The surface this binder covers is broad and chemically mixed: a greasy patch between helices, a ridge rich in acidic side chains, and a stretch of strands and loops that takes in the C-terminal tail. It belongs to cobalt-precorrin 5A acetaldehyde-lyase from Desulfovibrionaceae, and the binder is a helical miniprotein of 88 residues.

Target sequence: MNSQKTAIYALTAKGADLARSIALDTGAVSYVLERYAEDRDISFTQFLPLIAETFSLYDSHIFIAASGIVVRAIAPHLKSKDIDPAVVVLDQKGQFAISLVSGHLGGANELTRMIAEMIGATAVITTATDCSGVPSIDMIAYDNELEIGDIGLIKHVNAALLDGEKVGVYDPESFLDIEGLSDYFYRVEDAVDLIELRCGVCVDWRVHDLPESVLKIYPQCLRLGVGCRRGVPAVEIRGLIVAVLADHGVAGQSIASMGTIDAKNDEEGMLEFAERMGLEINFFSADELDKIEGTTPSGLVMKHMGVGSVCEAAAMKQAGGQDLIIPKNKSARVTMALAKDFRVKDI

Starting binder: MSRYSEKELKKMERLYNQIIRIMERFGAKKKGSDYYDEIREFLFEFRQDYNPEALLDVARFLAKRITDFRRKFRLLKKIEKLEEILRR

In silico complex, binder last:
């Protein structure tokens, strides 16, 4: 997820006080009309030229101004829903927070609710799901730190909810918090129960044979351990991992990080693989990895691991436990293993 | 015997892991900072040993340094929710 930069703008003395208060609490960059500016503010003299310069520099904009003024200022710079920044408008008394542009996945609705809560304002949001009080599946997944597979399916789930239909959810490990949402969602016991539904949601790190219409949400609960010889290219590393994941019915989208021994911290192939997959890469000392192996209670799997399997130890170290989903697999020059994050409920 | 219901324990588990996940994602973008390596080590320990009070202390430290308002607000809300359960 990308970091979000926010600008806040004020045109009056009262607005400037509000902008500085919000900027202090949020880290937003405050732009204040020169006669009202203070040391922390970036001062300006002309609003329209400022917006022409700043609109593309920030992911979110909060304007403390009349909404009509804001509409005129930003209109020349709007391109499309997919790339326009979020725009929120506040009155100078902080009574209302209005979601103006890029409400849904652009984040203006969420920002509006956040600001309104912070300052005691009324959030004004007119998108169909928010206006109807209907939850949006993308925001629920986001709130639960989950990854959505096919973004194009979000609209179908949200449309079903707006039509008054309940959406079936297969979430065997309860990654998705839908408490209090029984008017909108119900849990199914098996993934196959999703097949005949208009809209279904599958929350699982395991691959299921499901129709394209089922929205897949991926918990970020798997940790990849990798070992390789020196000079192994990324494509060879990927080859083993893709094949092994497929053999075990595991969704690669649920891998949150990868790890290996620190002696390999300069392997270009490994670094390239991690970068292309969007994975944090962790380097562990031999002592750290030995500690994991040496503290594990004996068992058939642990006995075999006791011979110094780097990929298994690195997977388990990242996961904080001993739950290997995939034990060591190898090709000629690459090894891999996969662990699942330790669940607090097991304590 | 737990002082918390099964529903509360499940919610605590989600919040604990979600806080860790937010901190992990932010930390990855701040490699090389004065505090990144220390926080990363804490995150590995928090996955191994349940310690919500220590987690919340580190999470508050990181929240003060997050410039992405949405990520900061989300972290602070989850901290608040977990604290609320812990006080019961």
């Amino acid at each position: 997820m990308n970091s979000q930069k926010t600008a806040i703008y004020a045109l009056t003395a009262k607005g400037a006080d509000l902008a500085r208060s919000i900027a202090l609490d949020t880290g937003a960059v405050s732009y204040v009309l020169e006669r009202y500016a203070e040391d922390r503010d970036i001062s300006f003299t002309q609003f329209l030229p400022l917006i022409a310069e700043t609109f593309s520099l920030y992911d979110s904009h909060i304007f403390i101004a009349a909404s009509g003024i804001v509409v005129r200022a930003i209109a020349p710079h709007l391109k499309s829903k997919d790339i326009d920044p979020a725009v929120v408008v506040l009155d100078q008394k902080g009574q209302f927070a209005i979601s103006l542009v890029s409400g849904h996945l652009g984040g203006a609705n969420e920002l509006t609710r956040m600001i309104a809560e912070m300052i005691g304002a009324t959030a004004v949001i007119t998108t169909a799901t928010d206006c109807s009080g209907v939850p949006s599946i993308d925001m629920i997944a986001y709130d639960n730190e989950l990854e959505i597979g096919d973004i194009g399916l979000i609209k179908h789930v949200n449309a079903a909810l707006l039509d008054g239909e309940k959406v079936g959810v297969y979430d065997p490990e309860s990654f998705l918090d839908i408490e209090g949402l029984s008017d909108y969602f119900y849990r199914v016991e098996d993934a196959v129960d999703l097949i005949e539904l208009r809209c279904g949601v599958c929350v699982d790190w395991r691959v299921h044979d499901l129709p394209e219409s089922v929205l897949k949400i991926y918990p970020q609960c798997l940790r990849l351990g990798v070992g390789c010889r020196r000079g192994v290219p990324a494509v060879e590393i990927r080859g083993l991992i893709v094949a092994v994941l497929a053999d075990h019915g595991v969704a690669g989208q649920s891998i949150a990080s990868m790890g290996t021994i620190d002696a390999k911290n300069d392997e270009e192939g490994m670094l390239e693989f991690a970068e292309r997959m969007g994975l944090e890469i962790n380097f562990f000392s031999a002592d750290e990895l030995d500690k994991i192996e040496g503290t594990t209670p004996s068992g058939l799997v642990m006995k075999h691991m006791g011979v110094g399997s780097v990929c298994e130890a690195a997977a388990m170290k990242q996961a904080g436990g001993q739950d290997l989903i995939i034990p060591k697999n190898k090709s000629a020059r690459v090894t891999m293993a996969l662990a699942k994050d330790f669940r607090v409920k097991d304590i | 015997m737990s002082r918390y219901s099964e529903k509360e324990l499940k919610k605590m588990e989600r919040l604990y892991n979600q806080i860790i996940r937010i901190m992990e994602r932010f930390g990855a973008k701040k490699k090389g900072s004065d505090y990144y390596d220390e926080i990363r080590e804490f995150l590995f320990e928090f996955r191994q040993d349940y310690n919500p009070e220590a987690l919340l202390d580190v999470a508050r430290f990181l929240a003060k340094r997050i410039t992405d308002f949405r990520r900061k607000f989300r972290l602070l809300k989850k901290i608040e929710k977990l604290e609320e359960i812990l006080r019961r």

All structures and binding outcomes here are computational estimates, and none has been measured. Each mutant is made from the running best, initially the starting binder, and compared with it.

## Three aliphatic side chains

What does E13I+F44L+Y50L do? It ranks about the same and is not kept. The binder's Ile13 trades a salt bridge to target Arg343 for contact with Phe342, Leu44 still meets target Phe284, and Leu50 lets go of the target's tail. Gains and losses may cancel.

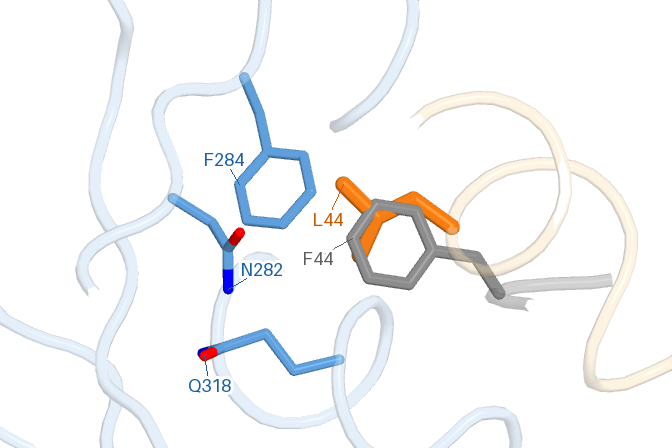
F44L near target Asn282, Phe284 and Gln318, with the old side chain gray, the new one orange and target residues blue. These views use one predicted model apiece and draw its polar contacts as dashes; a bond that most other predictions lack is treated as absent in the text.

## Branched side chains

How does A28I+F44T+D68T fare? It ranks far lower, with no reliable placement on the target. The edits remove the ring that lies against target Phe284 and the aspartate that hydrogen-bonds to the backbone of target Gln4. Either loss could matter, as could extra bulk near target Glu280.

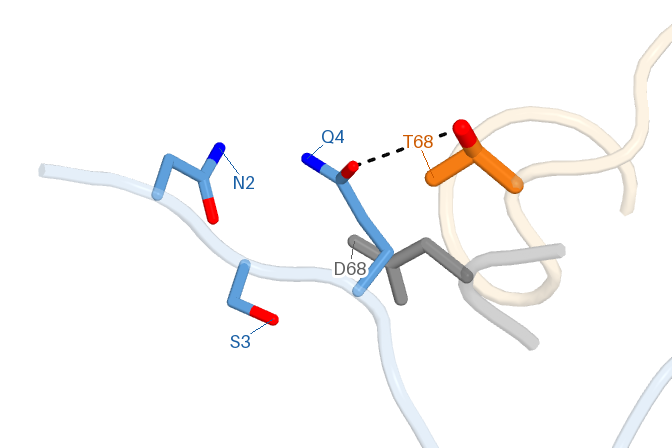
D68T beside target Asn2, Ser3 and Gln4.

## A larger ring at the tail

Does Y50W+K77R change anything? The ranking hardly moves, so the starting binder stays. Its new Trp50 covers target Val344 and Ile347 just as tyrosine does, and position 77 only grazes the target with either side chain.

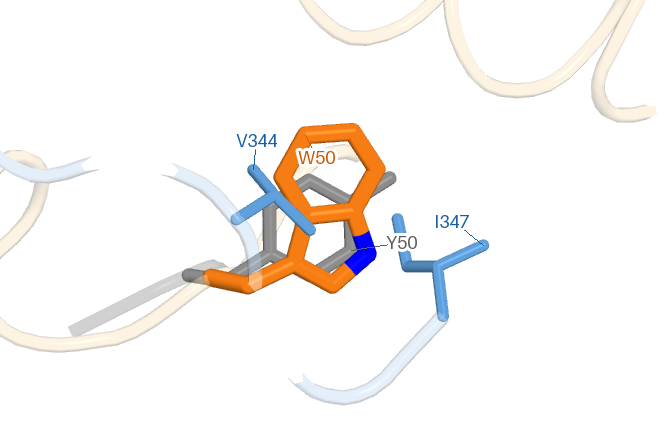
Y50W beside target Val344 and Ile347.

## The loop and the fourth helix

What about D68T+K77Y? This mutant ranks far lower and has no dependable bound structure. Since the binder's Lys77 makes little contact, suspicion falls on losing Asp68. Yet its hydrogen bond to target Gln4 also disappears in both mutants that rank level, so any role may lie in shaping the binder's loop.

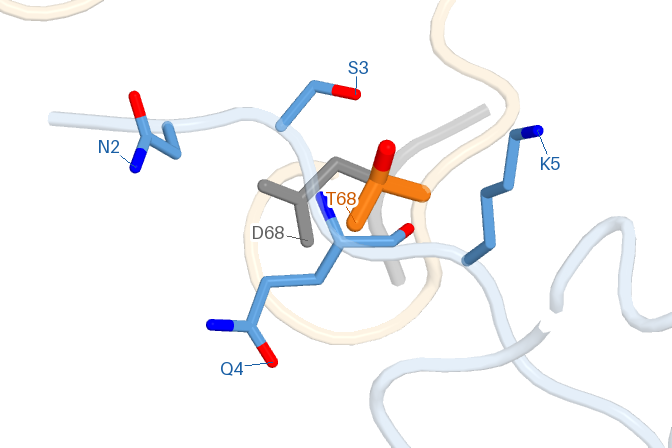
D68T laid onto the earlier design's pose, near target Gln4 and Lys5.

## Two charge reversals

Where does R47E+K72E land? Far lower in the ranking, with its position on the target uncertain. The binder's Arg47 sits near target Arg223, so an acid looks attractive. However, target Asp341 is also nearby, and binder Lys72 brushes target Asp25, so the new glutamates may meet repulsion of their own.

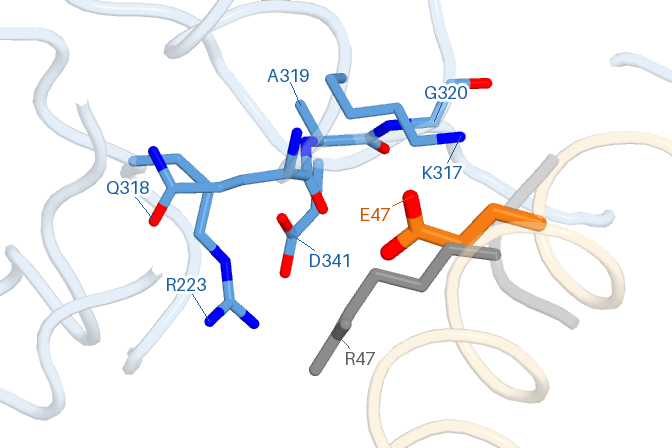
R47E laid onto the earlier design's pose, near target Arg223, Ala319 and Asp341.

## Two arginines and a threonine

What happens with R14S+R47N+T67L? It ranks lower, and no clear binding mode emerges. In the running best, Arg14 forms a salt bridge with target Asp177 and a hydrogen bond to the backbone of Ser174. Short, neutral serine probably cannot stand in, though the other edits may contribute.

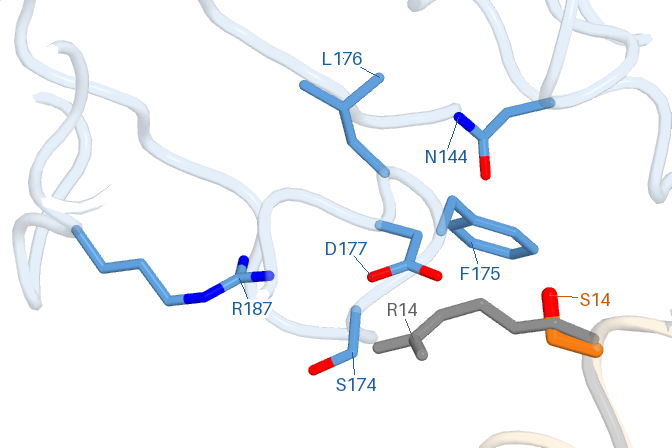
R14S laid onto the earlier design's pose, near target Ser174 and Asp177.

## Polar for polar

How does Q18H+D68N+R70N compare? It ranks far lower and cannot be placed with confidence. All three original residues make hydrogen bonds: binder Gln18 to target Asn144, Asp68 to target Gln4, and Arg70 to target Gln4, Gly106 and Gly107. Staying polar may not be enough when reach, charge or geometry changes.

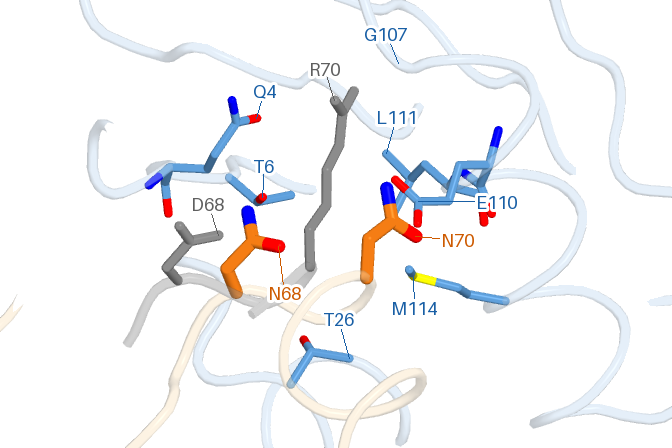
R70N and D68N laid onto the earlier design's pose, near target Gln4, Gly107 and Glu110.

## Leucine and proline

What comes of I22L+F69P? The mutant ranks far lower, without a trustworthy pose. The binder's Phe69 normally nestles among target Thr26, Leu111, Met114, Ile115 and Met118. Proline removes that aromatic ring and constrains the backbone, making it a likelier cause than the mild edit beside target Glu145.

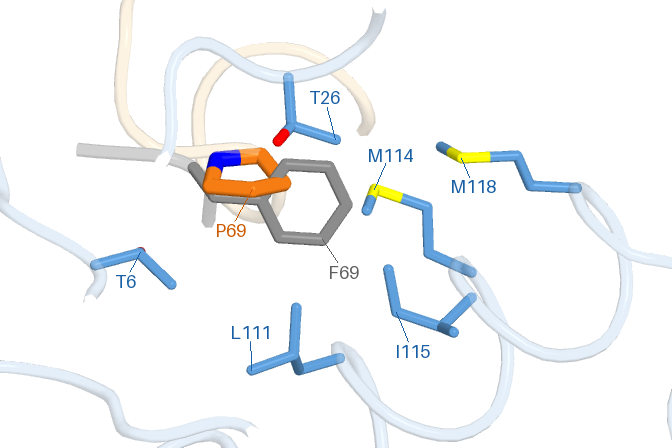
F69P among target Thr26, Leu111 and Met114.

## Proline in other company

And Y16M+D68N+F69P? It too ranks far lower, its placement unresolved. Besides Phe69, the binder loses Asp68 and the Tyr16 ring that touches target Val344. The result fits a need for a large side chain at position 69 without isolating it.

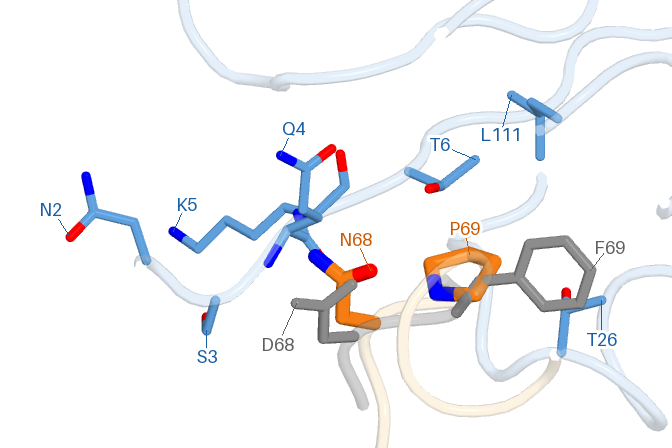
F69P and D68N laid onto the earlier design's pose, near target Gln4, Thr26 and Leu111.

## Two smaller side chains

What does trimming with L9V+Q48A do? It ranks higher and becomes the running best. The binder's Leu9 has no lasting contact, whereas Val9 and nearby Met12 both reach target Ile347. Binder Ala48 keeps glutamine's contact with target Gly320. Smaller side chains may let the first helix settle against the target's tail.

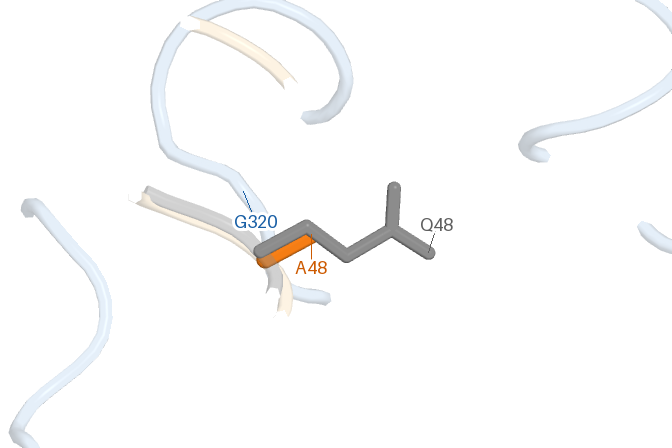
Q48A beside target Gly320.

## Methionine and aspartate

How does adding R14M+R40D turn out? It ranks far lower, with no convincing complex. In the running best, Arg14 pairs with target Asp177 and Arg40 with target Glu280. Methionine cannot form the first salt bridge, and aspartate would face a like charge at the second, a plausible explanation for the drop.

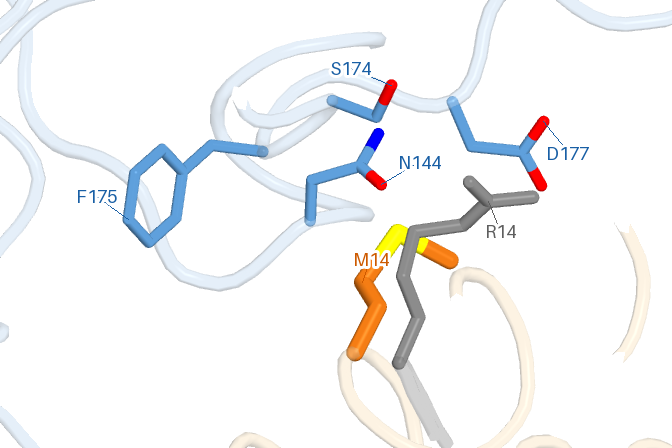
R14M near target Ser174, Phe175 and Asp177.

## Leucine and tryptophan

Where does R21L+F69W stand? It ranks higher, and both edits carry forward. The binder's Leu21 stays against target Gln220 but gives up arginine's hydrogen bond. Binder Trp69 keeps contact with target Leu111 and Met114 and adds a hydrogen bond to Ser60. An indole may suit this greasy patch with its polar rim, though either edit could drive the gain.

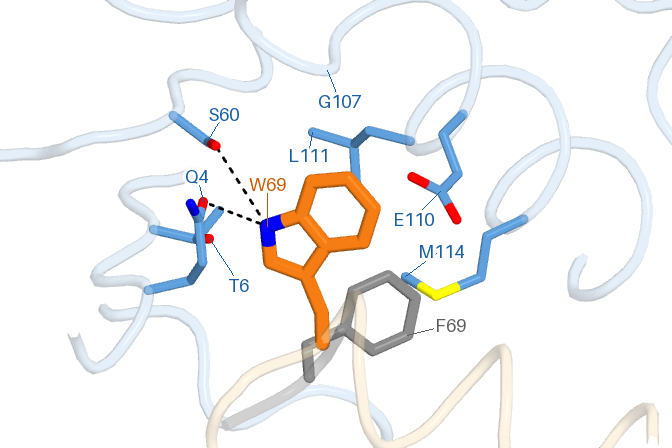
F69W among target Ser60, Leu111 and Met114.

## Along the first helix

What follows from I22Y+A28N? It ranks lower and is set aside. The binder's Tyr22 rests on target Glu145 as isoleucine does, while Asn28 loses alanine's contact with target Glu280. Binder Glu13 also loses a hydrogen bond to the backbone of target Val344. A new salt bridge from binder Lys78 to target Glu145 apparently does not compensate.

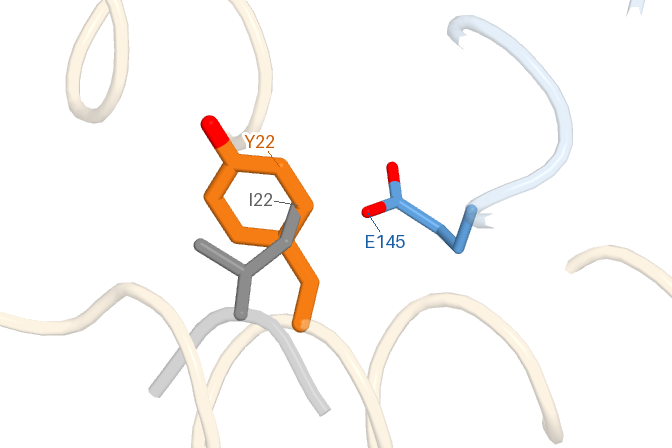
I22Y beside target Glu145.

## In and around the fourth helix

Does I66M+R74K+E83Q shift the ranking? It ranks higher, giving a new running best. The binder's Lys74 keeps the salt bridge to target Glu145, now bonds to the backbone of Tyr142, and touches Asp143. Binder Met66 only skims target Thr26, and Gln83 makes no steady contact. A close approach between binder Glu80 and target Glu117 also disappears, so a better fit and less repulsion may both help.

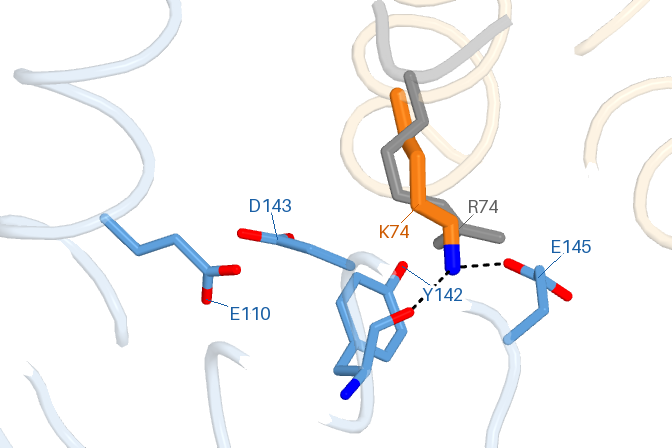
R74K near target Tyr142, Asp143 and Glu145.

## Arginine and phenylalanine

What is the effect of L21R+Y50F? The mutant ranks lower, and neither edit is kept. Restoring binder Arg21 recovers the hydrogen bond to target Gln220 but brings a positive charge near target Arg223. Binder Phe50 exchanges target Asp346 for Phe342, and binder Val9 slips off target Ile347. Either the repulsion or the altered grip on the tail could be responsible.

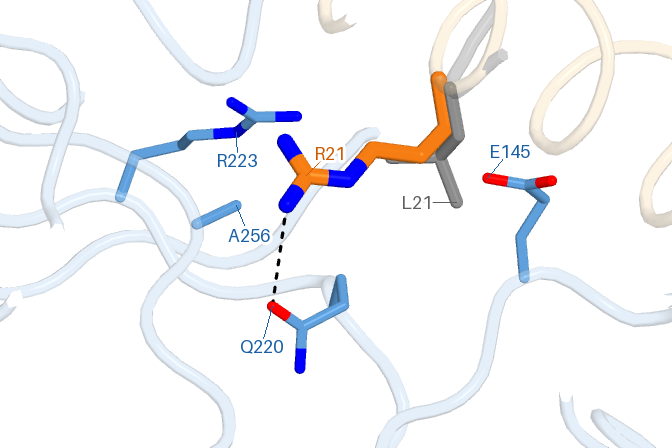
L21R near target Glu145, Gln220 and Arg223.

## What this target wants

The best design overall carries L9V+R21L+Q48A+I66M+F69W+R74K+E83Q. It ranks far higher than the start, and its interface is predicted with confidence.

Final binder: MSRYSEKEVKKMERLYNQIILIMERFGAKKKGSDYYDEIREFLFEFRADYNPEALLDVARFLAKRMTDWRRKFKLLKKIEKLQEILRR

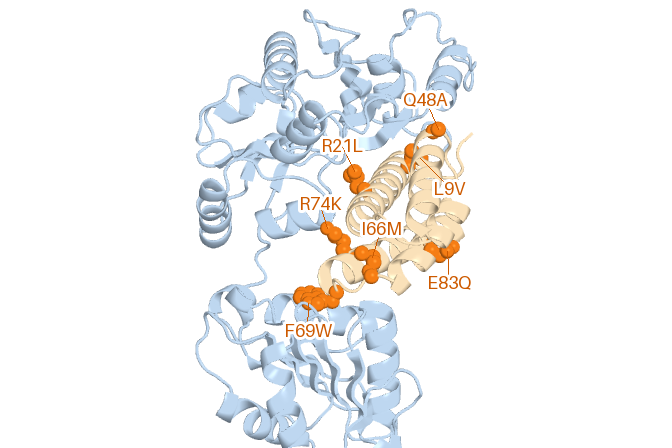
The whole final complex, with the target pale blue, the binder pale orange and side chains that differ from the start as orange spheres.

The predictions favor a large aromatic at binder position 69, against target Leu111 and Met114. In the final model this tryptophan also hydrogen-bonds to target Thr6. The target's tail takes nonpolar contacts from binder Val9, Met12 and Tyr50, although position 50 appears to tolerate some variation. Alanine is enough opposite target Gly320, and neutral leucine seems to suit binder position 21, near target Arg223.

Elsewhere they favor complementary charges. Binder Arg14 meets target Asp177, Arg25 and Lys74 meet the target's acidic ridge around Glu145, and Arg70 and Lys77 pair with target Glu110 and Glu117. The binder's Glu13 and Glu24 answer target Arg343 and Arg223.

The edits to avoid appear to be proline at binder position 69, replacement of Arg14 or Asp68, and acids in place of basic interface residues. Each was tried only alongside other edits, so these cautions remain inferences about predicted binding.